User: The target is an aryl-sulfate sulfotransferase from Alphaproteobacteria: MRKRSISIKGHRTSILLEPEFWTALDDAARRRGVSLPLLIAEIDQARMKSAPAPGLASALRVFALAELNPSGARLEP
The starting nanobody, numbered sequentially, is: QVQLQESGGGLVQPGGSLRLSCAASGRSLSDQNVSWFRQAPGKEREFVAVALGRGKPPFYADSVQGRFTVSRDDAKNTVYLQMNSLKPEDTAVYYCAILKRTSPLTYLAYWGQGTQVTVSA

Co-folded model of the target and the binder:
Amino acid sequence: MRKRSISIKGHRTSILLEPEFWTALDDAARRRGVSLPLLIAEIDQARMKSAPAPGLASALRVFALAELNPSGARLEP
Amino acid sequence: QVQLQESGGGLVQPGGSLRLSCAASGRSLSDQNVSWFRQAPGKEREFVAVALGRGKPPFYADSVQGRFTVSRDDAKNTVYLQMNSLKPEDTAVYYCAILKRTSPLTYLAYWGQGTQVTVSA
């Protein structure tokens, strides 16, 4: 587990994830041309639309796993 | 559509072992990442392990690192979760899933129906 402090909507939040997830999230932010805090804030907002809403760390892991899927360059029907 | 079916769950004593299977139908698992999650009653679903495609090494949640091993048998279109040194806190319904990006902001999740693992003395 690796803890990182991320500013979300003006609040510093400590997030604990396995290192492989941090690598995936950093890479995803870079590919999208946004900062990691901005990407995490978007994921944080999106998770709140689920019922029940997953915790932030859980939502980040799911996002990272989807980003790691090798078929992500071209999606099949 | 891809359909996933977990099997191999059961009742086991602490320190015991079980091997879970995630069999796919409808599509090949070749090159697909297949994730394992678990959910105990009253708790949210949590990540356990992922079998990466394309020969990449798998990785695990810290809580299971060194005790659980994923493997794949592409000829049987199946992914396995070998669980050793089981503890009562491993008691949960175990799910396998494929998580695929469909657009920059959209993802699909294909979940199995789950298999119960119970670890009690």

Expert: All structures and outcomes here are predictions from modelling, not measurements.

User: What do Q32Y and K100V do to the nanobody?

Expert: The mutant underperforms the starting design in silico, so neither is kept. Tyr32 in CDR1 and Val100 in CDR3 both reach target Leu75, and Tyr32 hydrogen-bonds to the target's Arg74 backbone. Binder Asp62 loses its backbone bond to target Glu18, but the contacts don't clearly explain the decline.

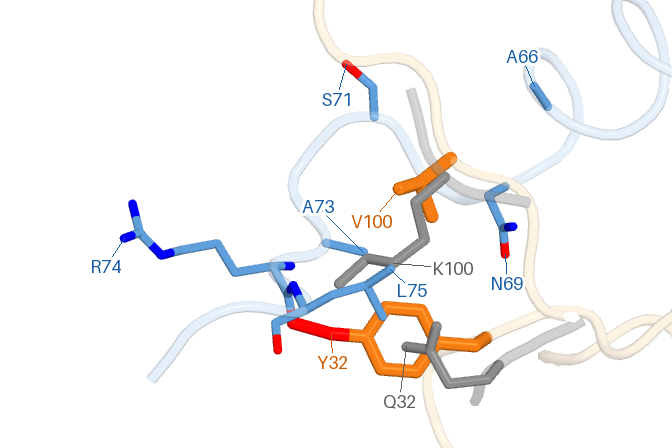
Q32Y and K100V near target Asn69, Arg74 and Leu75, with old side chains gray, new ones orange and target residues blue. These views use one predicted model apiece and draw its polar contacts as dashes; the discussion ignores those that don't recur across predictions.

User: What about N33T, R101P and L105I?

Expert: The modelled interface improves, making this the best design so far. Thr33 keeps the hydrogen bond to the target's Leu68 backbone and adds contact with Asn69. In CDR3, Pro101 settles against target Ala66, and Ile105 against Glu42 and Ile43, where their predecessors made only glancing contacts. Closer packing probably helps, though no single mutation can be credited.

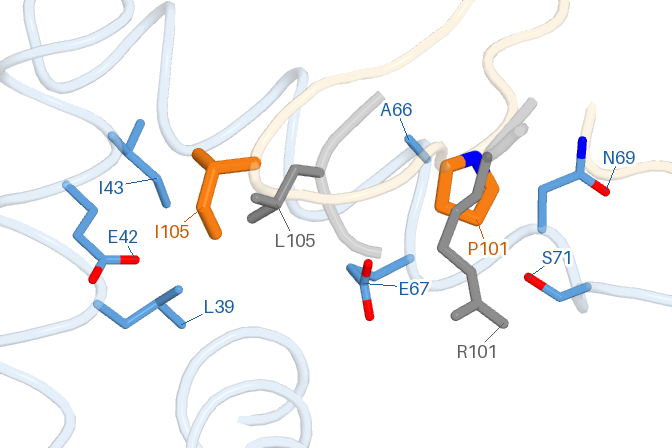
R101P and L105I near target Glu42, Ile43 and Ala66.

User: And adding G53S, T102S and S103P?

Expert: This mutant comes out ahead in the prediction, and all three carry forward. Ser53 in CDR2 only grazes target Pro70, while positions 102 and 103 make no lasting contact before or after. Proline might stiffen CDR3, but the contacts leave the gain unexplained.

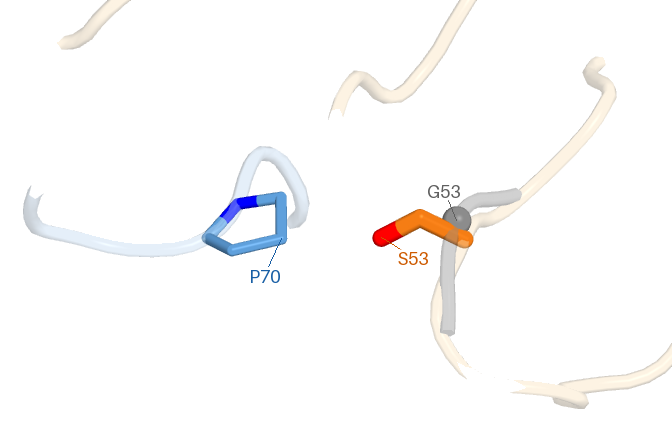
G53S beside target Pro70.

User: How do F59M, K100L and I105V fare?

Expert: They are strongly disfavored by the calculation. Phe59 in CDR2 spans target Glu20, Phe21 and Leu68; methionine lacks its broad ring and misses Leu68, a plausible cost. Val105 keeps isoleucine's partners and Leu100 reaches target Leu75, while binder Gln32 loses its hydrogen bond to target Asn69.

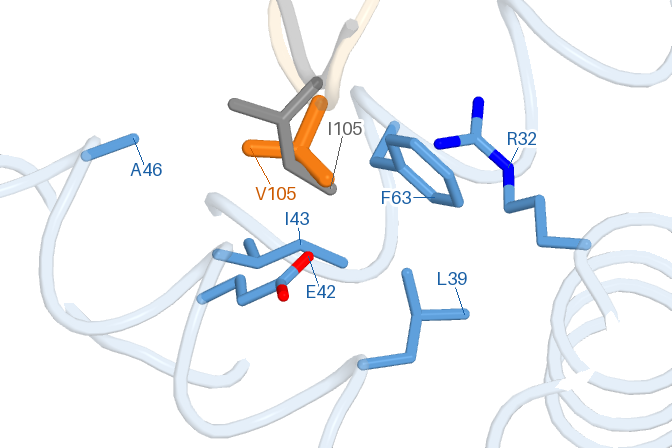
I105V near target Glu42, Ile43 and Phe63.

User: What happens with R27Y, T33Q and L52V?

Expert: The mutant falls far behind in the prediction, with no reliable placement on the target. Arg27 was peripheral, but Thr33 and Leu52 both met target Leu68. Lengthening one and shortening the other may spoil that fit, though the new contacts are unknown.

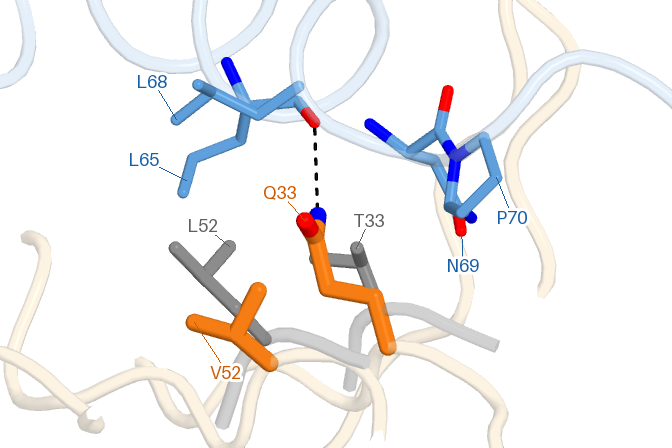
T33Q and L52V near target Leu68 and Asn69.

User: And S35N, R54K and L99I?

Expert: The modelled interface deteriorates sharply. Ile99 retains leucine's partners, and Asn35 gains contact with target Leu65. However, Lys54 drops arginine's contact with target Pro70, and binder Thr33 loses its bond to the target's Leu68 backbone, which may matter more.

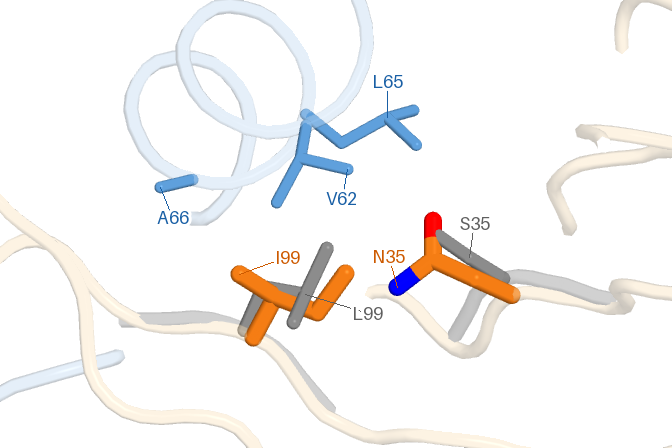
S35N and L99I near target Val62, Leu65 and Ala66.

User: What of Q32L, T33D and Y107P?

Expert: Together they underperform badly in silico. Leu32 trades a hydrogen bond to target Asn69 for contact with Leu75, and Pro107 adds target Ala66. Asp33 loses threonine's bonds to Leu68 and Asn69, perhaps because a carboxylate cannot donate a hydrogen bond to a backbone carbonyl.

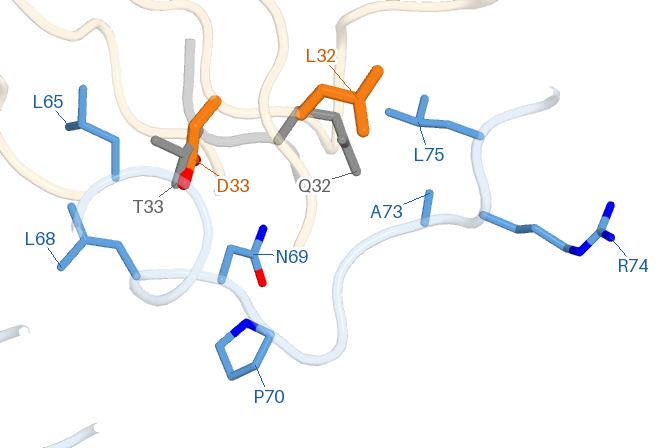
Q32L and T33D near target Leu68, Asn69 and Leu75.

User: How about F59W, L99N and I105V?

Expert: The calculation heavily disfavors them and finds no dependable binding arrangement. Leu99 lay against target Val62, Leu65 and Ala66, a nonpolar patch likely ill-suited to asparagine. Tryptophan might also crowd position 59, and the effect of the smaller Val105 cannot be separated.

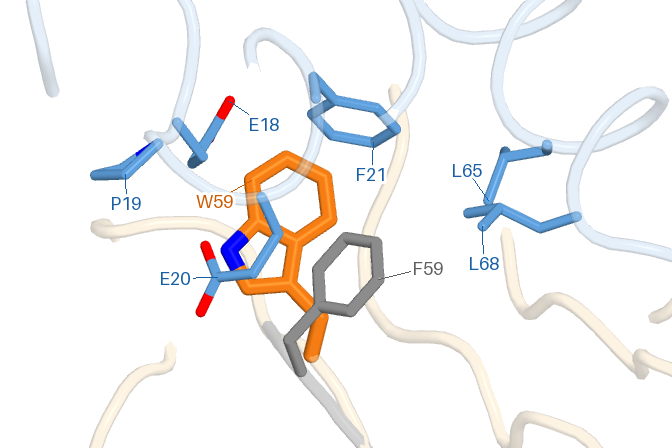
F59W laid onto the earlier design's pose, near target Glu20, Phe21 and Leu68.

User: What do D31G, Q32L and Y107I give?

Expert: The prediction is about level, so the best design so far stays. Gly31 replaces a marginal contact, and Leu32 forfeits the hydrogen bond to target Asn69. Ile107 extends tyrosine's contact with target Val62 to Phe63 and Ala66, possibly offsetting that loss.

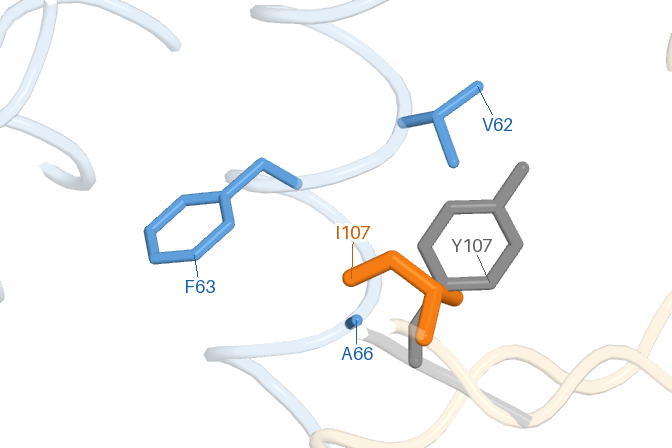
Y107I against target Val62, Phe63 and Ala66.

User: And S28P, R54M and F59V?

Expert: This mutant comes out far behind in the prediction. Position 28 stays clear of the target, and Met54 preserves the contact with target Pro70. The likelier cause is Val59, which is too short to reach target Leu68.

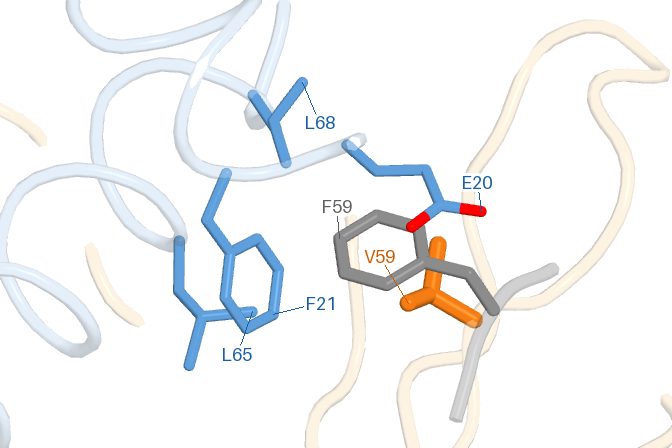
F59V near target Glu20, Phe21 and Leu68.

User: What about R27L with Y107P?

Expert: The pair outperforms the best design so far in silico and is carried forward. Leu27 gives up only faint contacts with the target's tail. Compact Pro107 touches target Ala66 as well as Val62, and binder Ile105 now reaches target Ala46, suggesting a snugger CDR3. Proline's earlier poor showing may therefore reflect its companions.

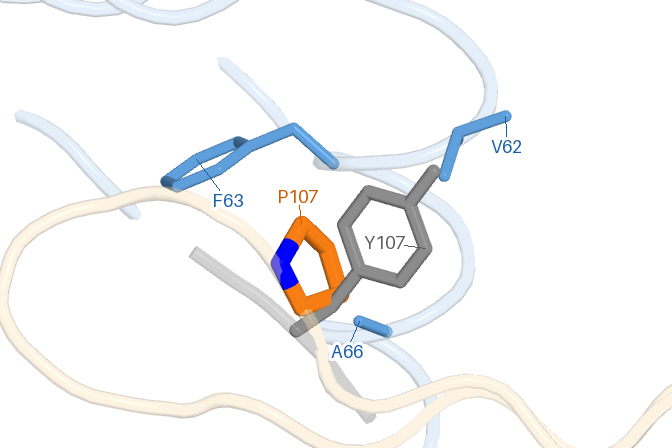
Y107P near target Val62, Phe63 and Ala66.

User: How do F59I and P101Y do?

Expert: The modelled interface deteriorates greatly. Tyr101 gains hydrogen bonds to target Arg32 and Glu67, but Ile59 misses target Leu68. Binder Phe37 and Pro107 also lose target Val62 and Ala66, respectively. The new polar contacts apparently cannot repay the lost packing.

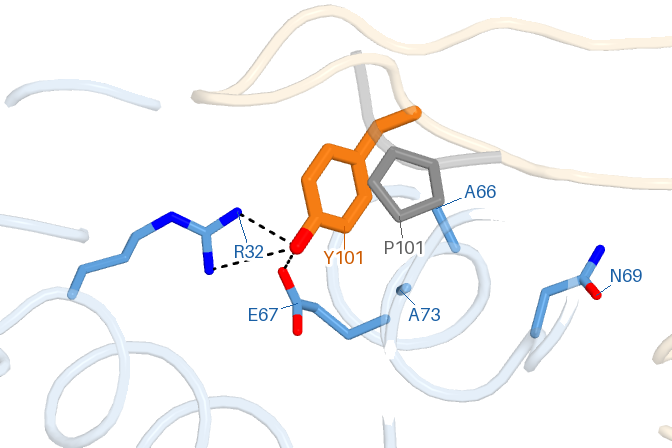
P101Y near target Arg32, Ala66 and Glu67.

User: And S35K with P101I?

Expert: The mutant is strongly disfavored by the calculation, and it docks differently. Lys35 bonds to the target's Arg32 backbone, while position 101 moves from target Ala66 to Glu42, Ile43 and Phe63. A long, charged residue may not fit where Ser35 skimmed target Leu65.

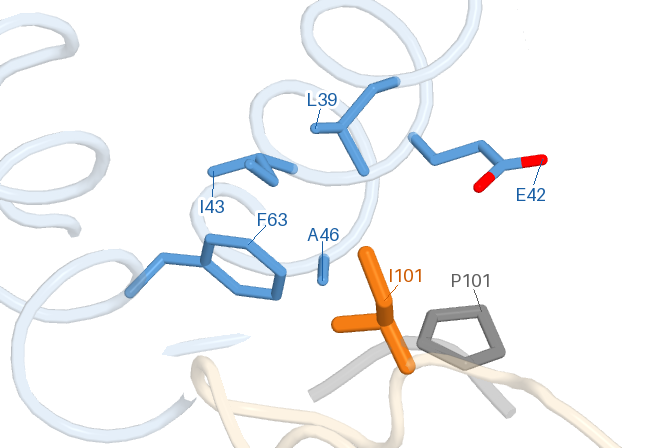
P101I near target Glu42, Ile43 and Phe63, with the old binder laid onto the new pose.

User: What do T33L and S53Q do?

Expert: They underperform by a wide margin in silico. Gln53 leans on target Pro70, but Leu33 has no hydroxyl and loses the bond to the target's Leu68 backbone. Binder Asp31 and Gln32 also lose hydrogen bonds to target Ser71, suggesting that the added bulk disturbs CDR1.

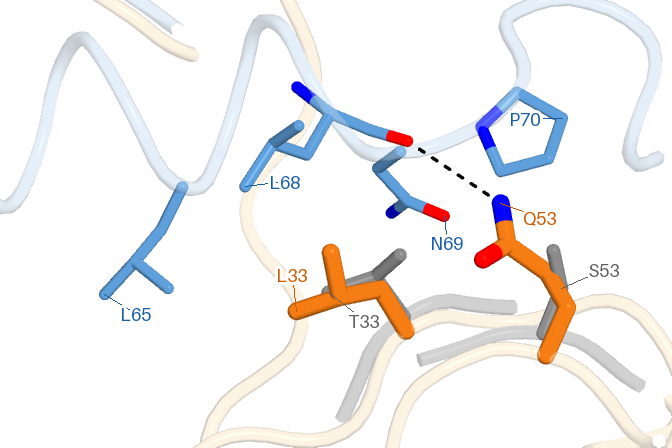
T33L and S53Q near target Leu68, Asn69 and Pro70.

User: What about Q32L, L99F and P104S?

Expert: This one comes out behind in the prediction. Phe99 keeps leucine's partners, but Leu32 loses hydrogen bonds to target Asn69 and Ser71, and Ser104 loses proline's backbone bond to target Arg32. Binder Thr33 also lets go of target Leu68. These polar losses may add up.

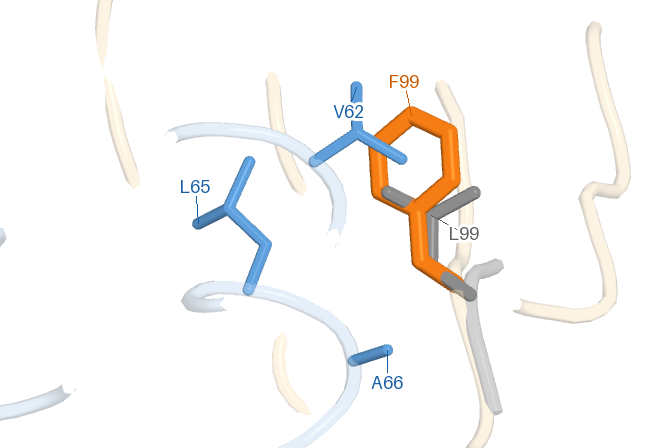
L99F against target Val62, Leu65 and Ala66.

User: And T33N, K100V and P101R?

Expert: The modelled interface is essentially unchanged, so they are not kept. Asn33 makes the same hydrogen bonds as threonine, and Val100 adds target Ala73. Arg101 swaps contact with target Ala66 for bonds to the Glu67 and Asn69 backbone, perhaps balancing small losses elsewhere.

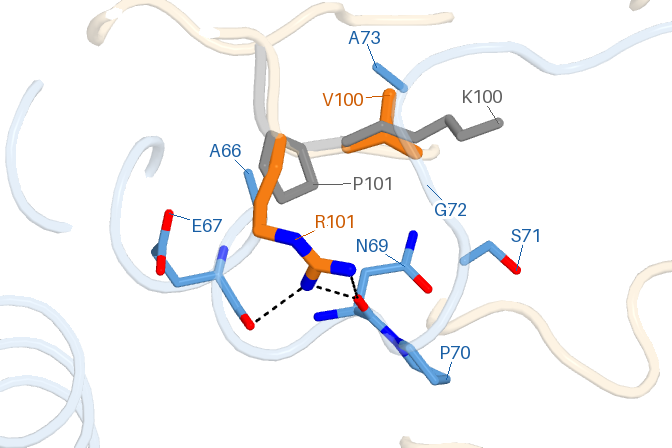
K100V and P101R near target Ala66, Glu67, Asn69 and Ala73.

User: How do T33S, V50F and I105R fare?

Expert: The calculation disfavors them severely. Arg105 forms a salt bridge with target Glu42 but abandons Ile43, Ala46 and Phe63, probably a poor exchange. Ser33 loses the bond to target Leu68, which the bulkier Phe50 now touches while binder Leu52 no longer does.

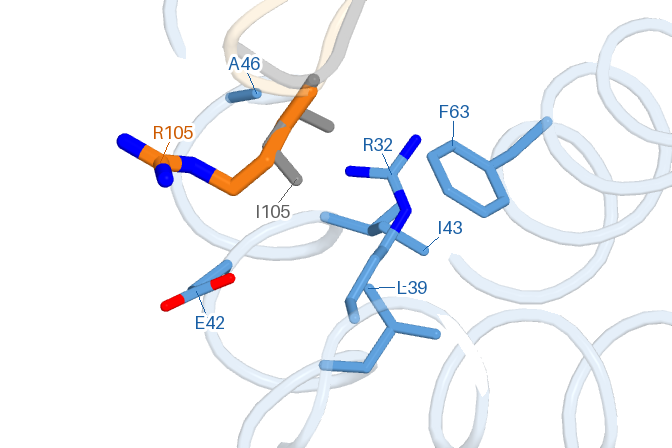
I105R near target Glu42, Ile43, Ala46 and Phe63.

User: What about G26R, S53Y and F59K?

Expert: The mutant underperforms heavily in silico. Arg26 brushes target Glu76 and Tyr53 rests on Pro70, while CDR1's hydrogen bonds to target Ser71 disappear. Lys59 retains only target Glu20, losing Phe21 and Leu68, so charge seems a poor substitute for the ring.

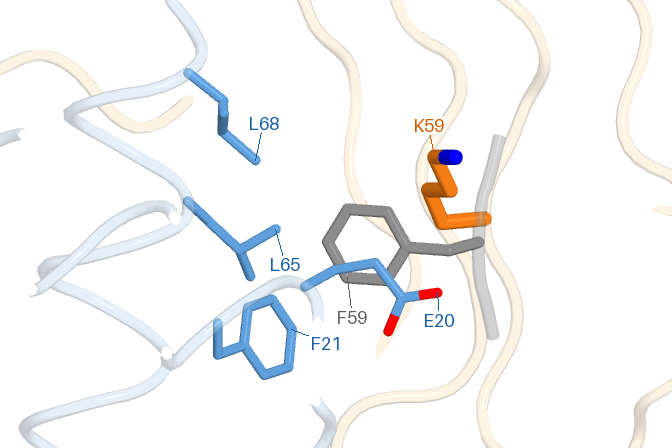
F59K near target Glu20, Phe21 and Leu68.

User: Which design is best overall, and what does this target want?

Expert: The best combines R27L, N33T, G53S, R101P, T102S, S103P, L105I and Y107P. It comes out far ahead of the start, with a confidently predicted interface: QVQLQESGGGLVQPGGSLRLSCAASGLSLSDQTVSWFRQAPGKEREFVAVALSRGKPPFYADSVQGRFTVSRDDAKNTVYLQMNSLKPEDTAVYYCAILKPSPPITPLAYWGQGTQVTVSA

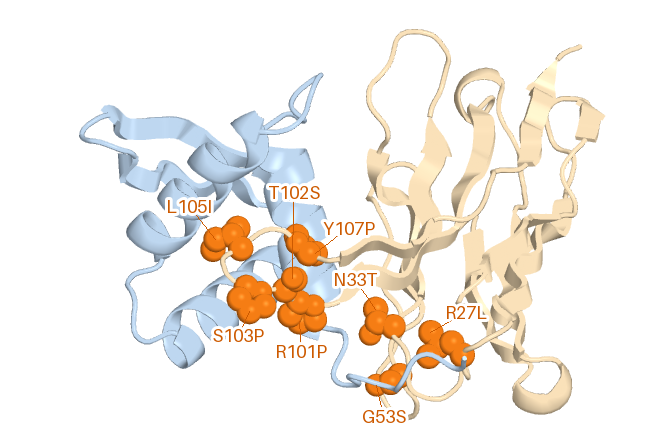
The final complex, with the target pale blue, the binder pale orange and side chains that differ from the start as orange spheres.

The predictions favor nonpolar coverage of the target helix bearing Val62, Leu65, Ala66 and Leu68, supplied by binder Phe37, Phe47, Val50, Leu52, Leu99, Pro101 and Pro107. They favor phenylalanine at binder position 59, bridging target Phe21 and Leu68, and isoleucine at 105, against target Ile43, Ala46 and Phe63. At binder position 33 they favor threonine or asparagine bonding to the target's Leu68 backbone, with polar Asp31 and Gln32 engaging the target's Asn69–Ser71 loop.

Because mutations came in groups, individual effects remain inferences. Even so, the predictions argue against replacing Phe59, enlarging binder positions 35 or 53, putting long, nonpolar or acidic side chains at 33, and trading nonpolar packing for an isolated hydrogen bond or salt bridge.